Engineer: The target is a pyridoxamine 5'-phosphate oxidase family protein from Streptomycetaceae, possibly a single domain of it: MTLRAEHLDRGSALDLLAFARTGRVIYTVAAMPAVWPSRFHVAAGGDVLLQTPADSGLAQAIGGTLVAFEADDVGRSDGTGWCVTLLGRAMVGAEDPATGTVEIRILPESVHGRRFALPAVA

The starting binder is a nanobody, numbered sequentially along its chain rather than by an antibody scheme: QVQLQESGGGLVQPGGSLRLSCAASGSSLENNTVGWYRQAPGKQREPVAISVSEDFLTYAEPVKGRFTISRDNAQNKVYLQMNSLKPEDTAVYYCWLKERGDYAASWGQGTQVTVSS

Predicted structure:
């Protein structure tokens, strides 16, 4: 069975992103790529928001940098699904003293979405 | 001007089923994205289901396997079949439609779903 990969427009990609519960931040530490899985949500306007401990490697590394973020739904048994990847500047908020966490906000500069679909029946 | 009218809400016992309907006017469902969001008291509005096209559907994790979105393009309606309902599904359910090329969606007035013993 061969799936078709189709590009999604930015609006559809951002709409789909709201339907995932987890994603991953792709960032740079000491000139090496790193990946941080996290729960997240999407703010009005498309910004990606997540929480992490203020002393985490992620929080210490990413402020002001360009990062990637990816979320998807690709575990379906027939191989169909979608994925969304965006590039954006990461901003690290002030520590919440009650929880010891910071909010990371990723402002999407480019957004790429793909769907994986079965071919149309002739 | 796009107008959306939801119907089919009500009170149901846990484990029960409801089918929500949304009638659209002023725009065709064909080639447009449609979906359902919900808002429980004191909570932010959250996604439930989206249909980007007839064959491209996705669901929020809490409802996967229990809810099904579908369309009837001839009648210009979108549906949400809700099975195995739980008290945490209690919310106002909103239909929405986003026309191709628009940056903002149109919203319906909402229909109340209450799941209670």
């Amino acid at each position: 069975m061969t799936l078709r990969a189709e590009h999604l427009d930015r609006g559809s990609a951002l709409d789909l992103l709201a339907f995932a519960r987890t994603g991953r931040v792709i960032y740079t530490v000491a000139a090496m790529p790193a990946v941080w899985p996290s729960r997240f949500h999407v703010a009005a306007g498309g910004d990606v928001l997540l929480q992490t401990p203020a002393d985490s490697g992620l929080a210490q590394a990413i402020g002001g940098t360009l990062v990637a973020f990816e979320a998807d739904d690709v575990g379906r048994s027939d191989g169909t699904g979608w994925c969304v990847t965006l590039l954006g500047r990461a901003m690290v908020g002030a520590e919440d003293p009650a929880t010891g966490t910071v909010e990371i906000r990723i402002l999407p500069e480019s957004v790429h979405g793909r769907r994986f679909a079965l071919p149309a029946v002739a | 001007q796009v107008q959306l009218q939801e119907s089919g809400g009500g009170l149901v016992q846990p484990g029960g089923s409801l089918r929500l309907s949304c009638a659209a006017s002023g725009s065709s469902l064909e080639n447009n994205t449609v979906g359902w969001y919900r808002q429980a008291p004191g909570k932010q509005r959250e996604p439930v289901a989206i249909s980007v096209s007839e064959d491209f559907l996705t669901y929020a994790e809490p409802v996967k396997g229990r809810f099904t979105i579908s369309r009837d393009n001839a009648q210009n309606k979108v549906y949400l079949q809700m099975n195995s309902l739980k008290p945490e599904d209690t919310a106002v359910y909103y239909c929405w439609l986003k026309e191709r090329g628009d940056y903002a969606a149109s919203w319906g007035q909402g229909t109340q779903v209450t799941v209670s013993s």

Where does it sit?

Analyst: Against a target helix bearing G11, S12, D15, L16, A18 and F19, with strand residues L8, D73, W82 and R115 and loop residues D9 and R21 nearby. Every structure and outcome here is computed, and none of these binders has been made or tested.

Engineer: Start with F to D at position 56, in the binder's CDR2. F56 packs against the target's L8, L16, W82 and R115. Is binding preserved?

Analyst: No, predicted binding falls sharply, and no reliable pose emerges. A short, charged side chain probably cannot replace a ring in this largely greasy pocket. The starting sequence remains the working design.

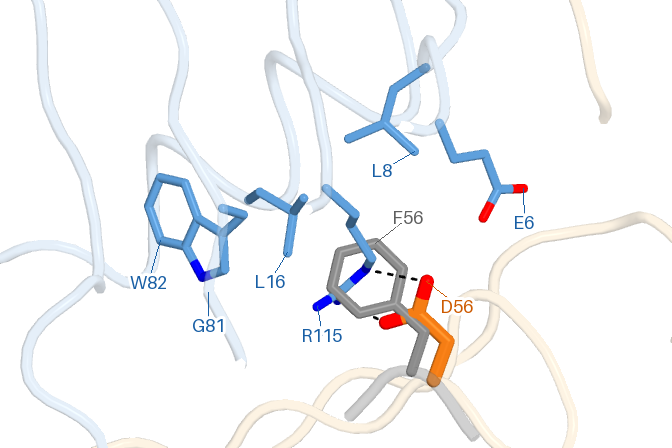
F to D at position 56 near L8, L16, W82 and R115, with the old side chain gray, the new one orange and target residues blue. These views use one predicted model apiece and draw its polar contacts as dashes; the discussion ignores those that don't recur across predictions.

Engineer: K to R at position 98, in CDR3, where lysine forms a salt bridge with the target's D15. Is that a downgrade?

Analyst: No, a predicted upgrade, and it becomes the working design. R98 keeps the bridge and also packs against G11 and D15. Its broad, flat guanidinium group likely covers the helix better.

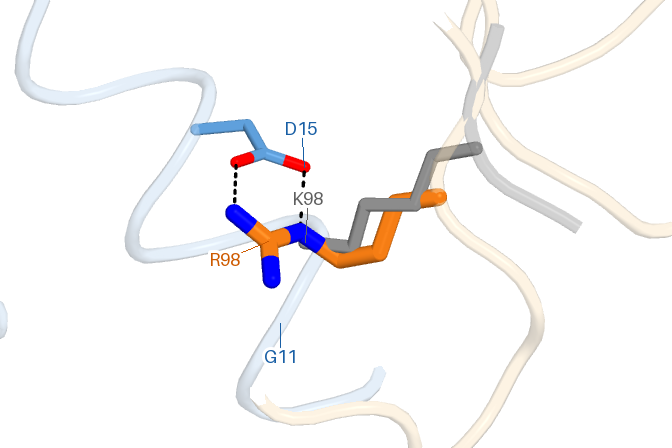
K to R at position 98, with the target's G11 and D15.

Engineer: I to G at position 50, in CDR2. I50 lies against the target's D15, L16 and F19. Enhancing, neutral or detrimental?

Analyst: Neutral in the prediction, so it is not kept. Glycine only grazes F19, but the binder's T58 regains contact with L16, which may compensate.

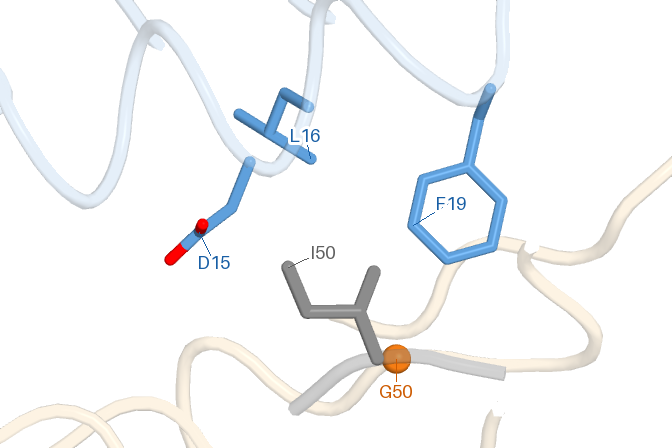
I to G at position 50, with the target's D15, L16 and F19.

Engineer: D to E at position 55, with F to W at 56. D55 pairs with the target's R115, and F56 occupies its pocket. True or false: this variant binds less well than the working design.

Analyst: True, predicted binding is weaker. E55 keeps the salt bridge, and W56 reaches further, to E6, G113 and R114. But the binder's T33 loses its hydrogen bond to S12, and W96 leaves D15. The larger pair may shift the binder, though neither swap can be blamed alone.

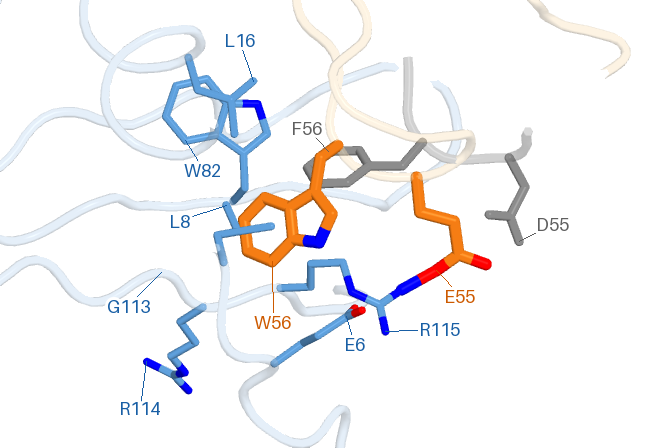
D to E at position 55 and F to W at 56, with target residues including E6, L16, W82 and R115.

Engineer: T to Q at position 33, in CDR1. T33 hydrogen-bonds to the target's S12. What happens to affinity?

Analyst: Predicted affinity drops steeply, with no dependable pose. Glutamine can hydrogen-bond too, so its extra length may be the trouble this close to the helix.

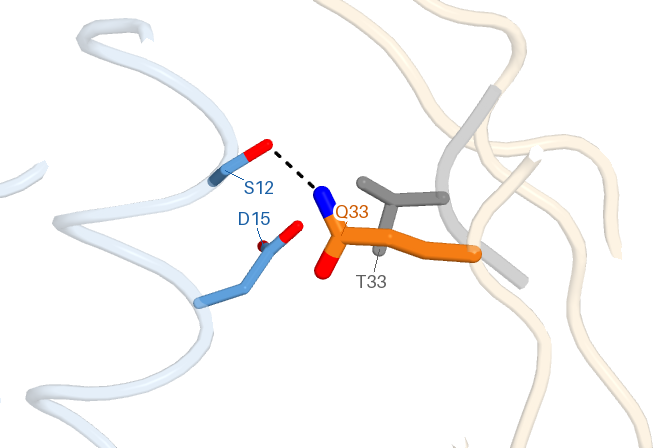
T to Q at position 33, with the target's S12 and D15.

Engineer: T to L at position 33, with R back to K at 98. These residues touch the target's S12 and its G11 and D15, respectively. Does binding survive?

Analyst: No, it is predicted to be far weaker, with no settled pose. The starting design docks with K98, so suspicion falls on leucine, which is bulkier than threonine and lacks its hydroxyl.

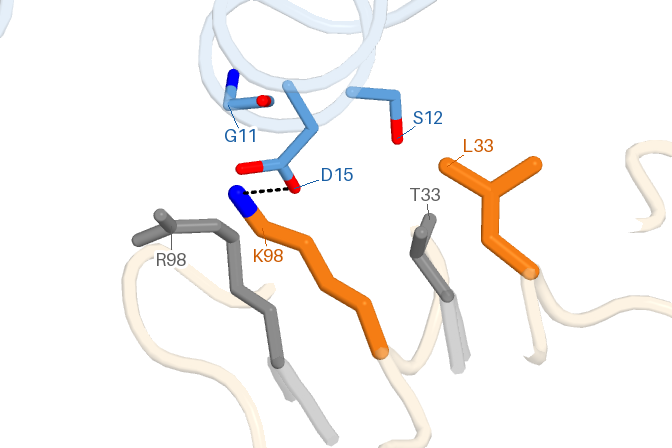
T to L at position 33 and R to K at 98, with the target's G11, S12 and D15.

Engineer: T to V at position 58, in CDR2. T58 now rests on the target's F19 and hydrogen-bonds to R76. Should that count as a downgrade?

Analyst: No, it is a predicted improvement and joins the working design. V58 gives up the hydrogen bond and packs against both L16 and F19. A methyl in place of the hydroxyl likely suits these nonpolar neighbors.

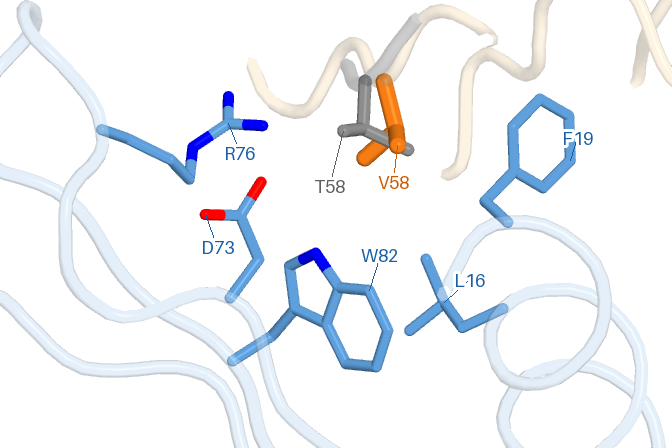
T to V at position 58, with target residues including L16, F19 and R76.

Engineer: Y to F at position 103, in CDR3. Y103 just brushes the target's G45. How would you classify it?

Analyst: As neutral in the model. F103 makes no lasting contact, so the hydroxyl seems to contribute little. Tyrosine stays.

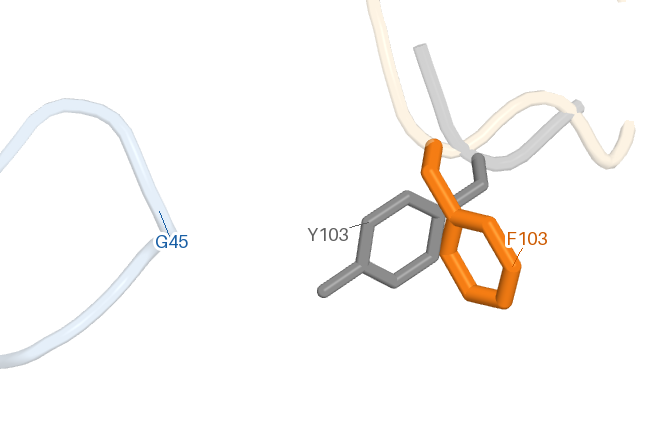
Y to F at position 103, with the target's G45.

Engineer: F to Y at position 56, with V to Y at 58. F56 sits among the target's L8, L16, W82 and R115, and V58 covers L16 and F19. True or false: binding weakens.

Analyst: True, as modelled. The tyrosines gain hydrogen bonds, Y56 to the G81 backbone and Y58 to D73, but Y56 loses L8 and W82, and the binder's D55 loses its backbone bond to R115. The new polar contacts may not repay the disturbed packing, whichever swap is responsible.

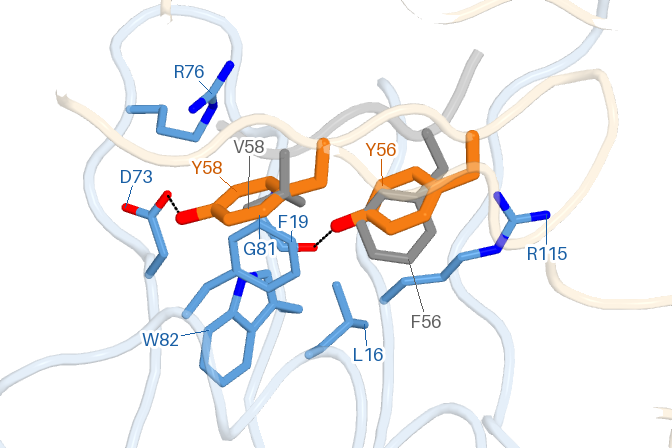
F to Y at position 56 and V to Y at 58, with target residues including L16, F19, D73, G81 and W82.

Engineer: R to Y at position 98, with Y to A at 103. R98 bridges to the target's D15, while Y103 skims G45. What is the effect on affinity?

Analyst: A large predicted decrease, and no trustworthy pose. Losing the charge facing D15 is the likelier cause, though the swaps come together.

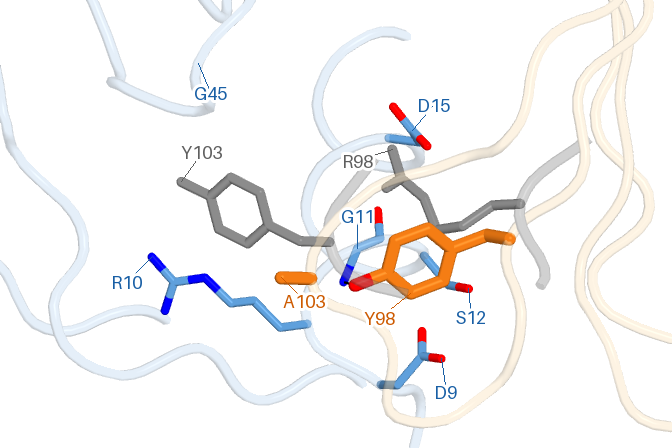
R to Y at position 98 and Y to A at 103, with target residues including G11, D15 and G45.

Engineer: Y to E at position 103, with A to Q at 105, both in CDR3. Y103 grazes the target's G45, and A105 has no regular contact. Is binding preserved?

Analyst: Preserved and improved in the prediction, so both enter the working design. Q105 packs against D15 and hydrogen-bonds to it, while E103 has no stable partner. The glutamine's reach is a plausible explanation, but neither swap is seen alone.

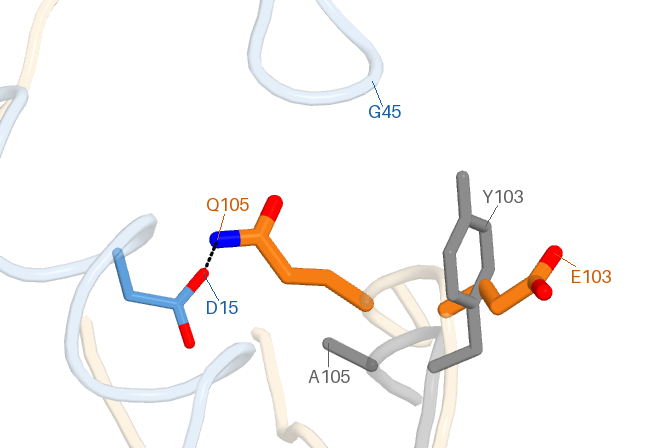
Y to E at position 103 and A to Q at 105, with the target's D15 and G45.

Engineer: E to K at position 30, in CDR1. E30 has no consistent contact with the target. A downgrade?

Analyst: No, a lateral move in predicted binding, and not adopted. K30 also stays clear of the target, which probably explains why reversing the charge matters so little.

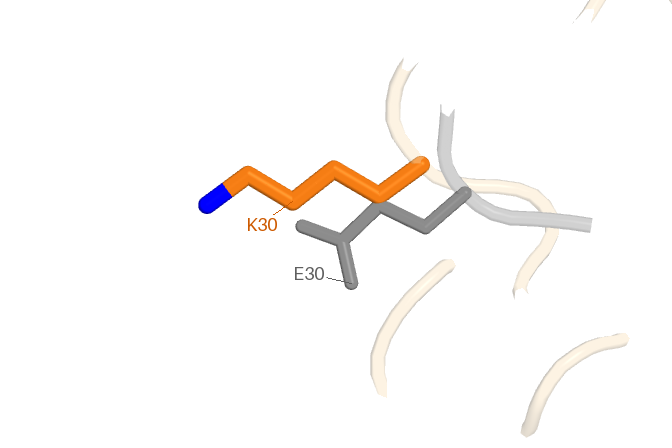
E to K at position 30, with no target residue close enough to draw.

Engineer: R to I at position 98. Besides its packing and its salt bridge to D15, R98 now hydrogen-bonds to the target's G11 backbone. Enhancing, neutral or detrimental?

Analyst: Strongly detrimental in the prediction, with no convincing pose. Isoleucine's side chain offers neither charge nor hydrogen bonds, which suggests these interactions anchor the binder.

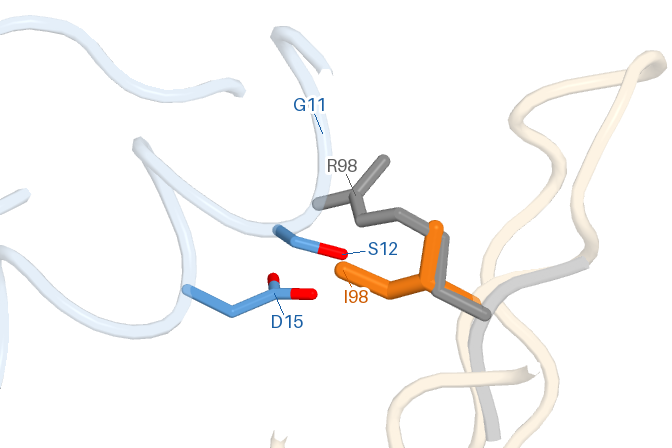
R to I at position 98, laid onto the earlier design's pose, with the target's G11, S12 and D15.

Engineer: I to W at position 50, with R to T at 98. I50 touches the target's D15, L16 and F19, and R98 holds G11 and D15. True or false: the variant binds less well.

Analyst: True, by a wide predicted margin, and the pose is unresolved. Losing arginine could account for that, so tryptophan's own effect is unknown.

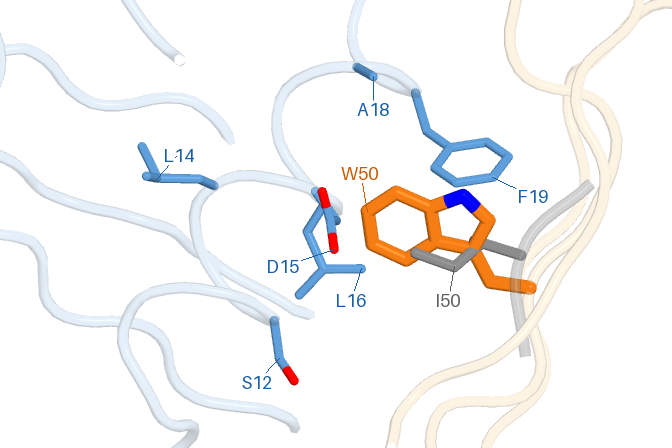
I to W at position 50, with target residues including D15, L16 and F19.

Engineer: E to L at position 99, with R to K at 100, in CDR3. E99 has no persistent target contact, and R100 only brushes D9. How does affinity respond?

Analyst: There is no discernible predicted effect. L99 stays out of contact and K100 still grazes D9, so both appear peripheral. Neither is kept.

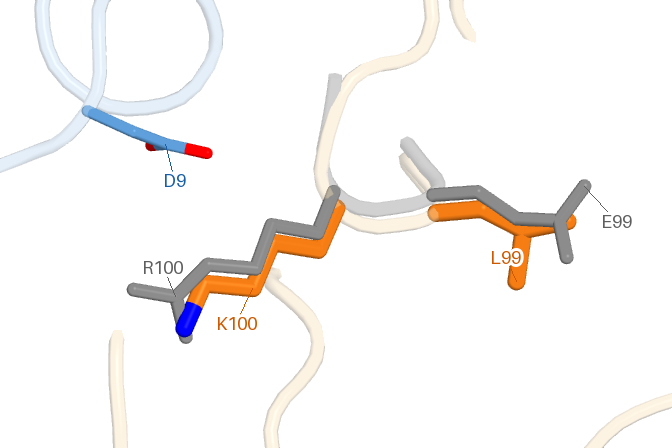
E to L at position 99 and R to K at 100, with the target's D9.

Engineer: I to M at position 50, where isoleucine meets the target's D15, L16 and F19. Does binding hold?

Analyst: Yes, it is essentially preserved in the model. M50 touches the same residues, though the binder's F56 loses L16. With glycine also tolerated, this position seems forgiving. Isoleucine stays.

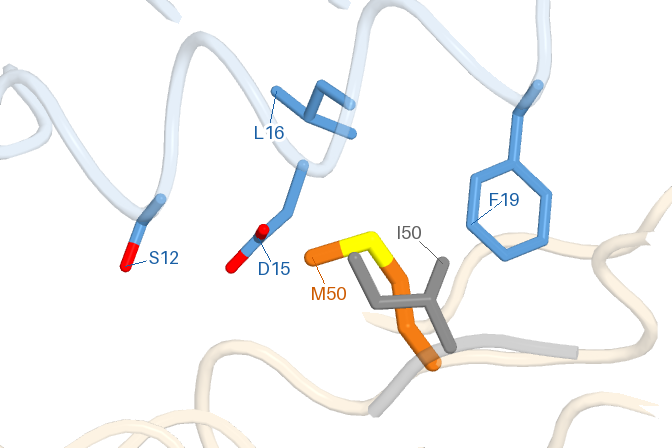
I to M at position 50, with the target's S12, D15, L16 and F19.

Engineer: W to Y at position 96, in CDR3. W96 packs against the target's D15. Is this variant a step down?

Analyst: No, it is predicted to be about level, and tryptophan stays. Y96 keeps the packing and adds a hydrogen bond to D15, but the binder's Q105 loses its bond to D15 and T33 its bond to S12. The gains and losses may cancel.

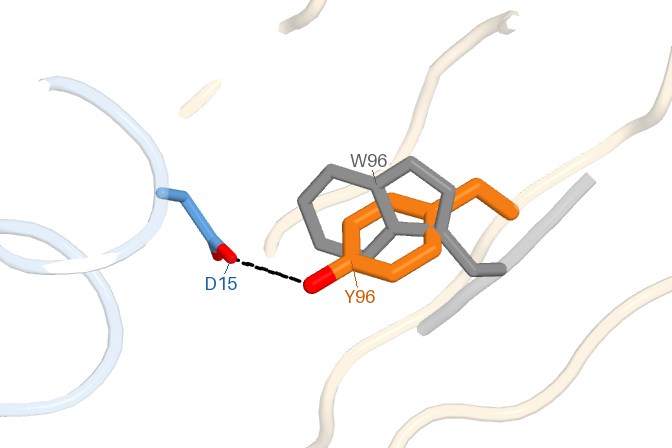
W to Y at position 96, with the target's D15.

Engineer: T to K at position 33, with Y to Q at 59 in CDR2. T33 bonds to the target's S12, and Y59 lightly touches F19. Which class is this?

Analyst: Detrimental, as computed. Q59 still only skims F19. K33 forms a salt bridge with D15 and bonds to the G11 backbone, while the binder's R98 loses that backbone bond and I50 leaves D15 and L16. Lysine may be competing with arginine, although the swap at 59 could contribute.

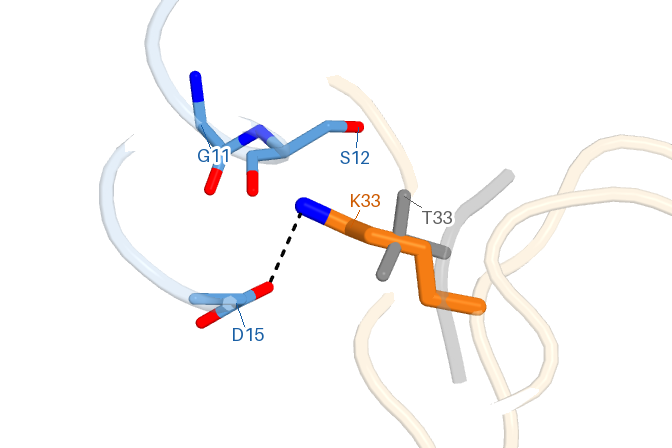
T to K at position 33, with the target's G11, S12 and D15.

Engineer: R to K at position 98, by itself. R98 packs and bonds against the target's G11 and D15. True or false: it binds less well than the working design.

Analyst: True, predicted binding declines. K98 keeps the salt bridge and the backbone bond but loses the packing, and the binder's T33 and I50 lose helix contacts too. Arginine's shape seems to matter as well as its charge.

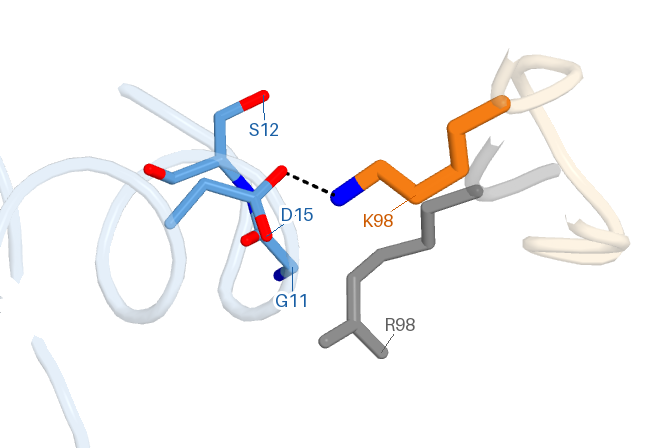
R to K at position 98, with the target's G11, S12 and D15.

Engineer: Which design comes out best overall?

Analyst: The one with K to R at 98, T to V at 58, Y to E at 103 and A to Q at 105. It is predicted to bind far better than the start, with moderate confidence in the modelled interface.

Its sequence is: QVQLQESGGGLVQPGGSLRLSCAASGSSLENNTVGWYRQAPGKQREPVAISVSEDFLVYAEPVKGRFTISRDNAQNKVYLQMNSLKPEDTAVYYCWLRERGDEAQSWGQGTQVTVSS

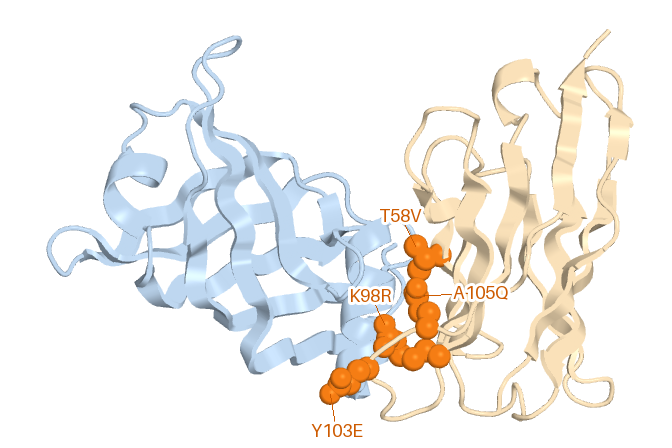
The final complex, with the target pale blue, the binder pale orange and side chains that differ from the start as orange spheres.

Engineer: So what does this target want from a binder?

Analyst: The predictions favor a polar grip on the target's G11, S12 and D15, beside nonpolar packing on L16 and F19. On the binder, that means arginine at 98, compact threonine at 33 and valine at 58. They also favor phenylalanine at 56, among the target's L8, L16, W82 and R115, with D55 pairing with R115. Q105 adds a contact with D15, though its benefit is seen only together with E103.

Position 96 accepts tryptophan or tyrosine, position 50 tolerates glycine or methionine, and the swaps at 30, 99 and 100 change little. The predictions argue against uncharged residues at 98, longer side chains at 33, aspartate at 56 and the bulkier pairs tried around 56. Extra hydrogen bonds or salt bridges are no sure gain when they displace contacts already in place.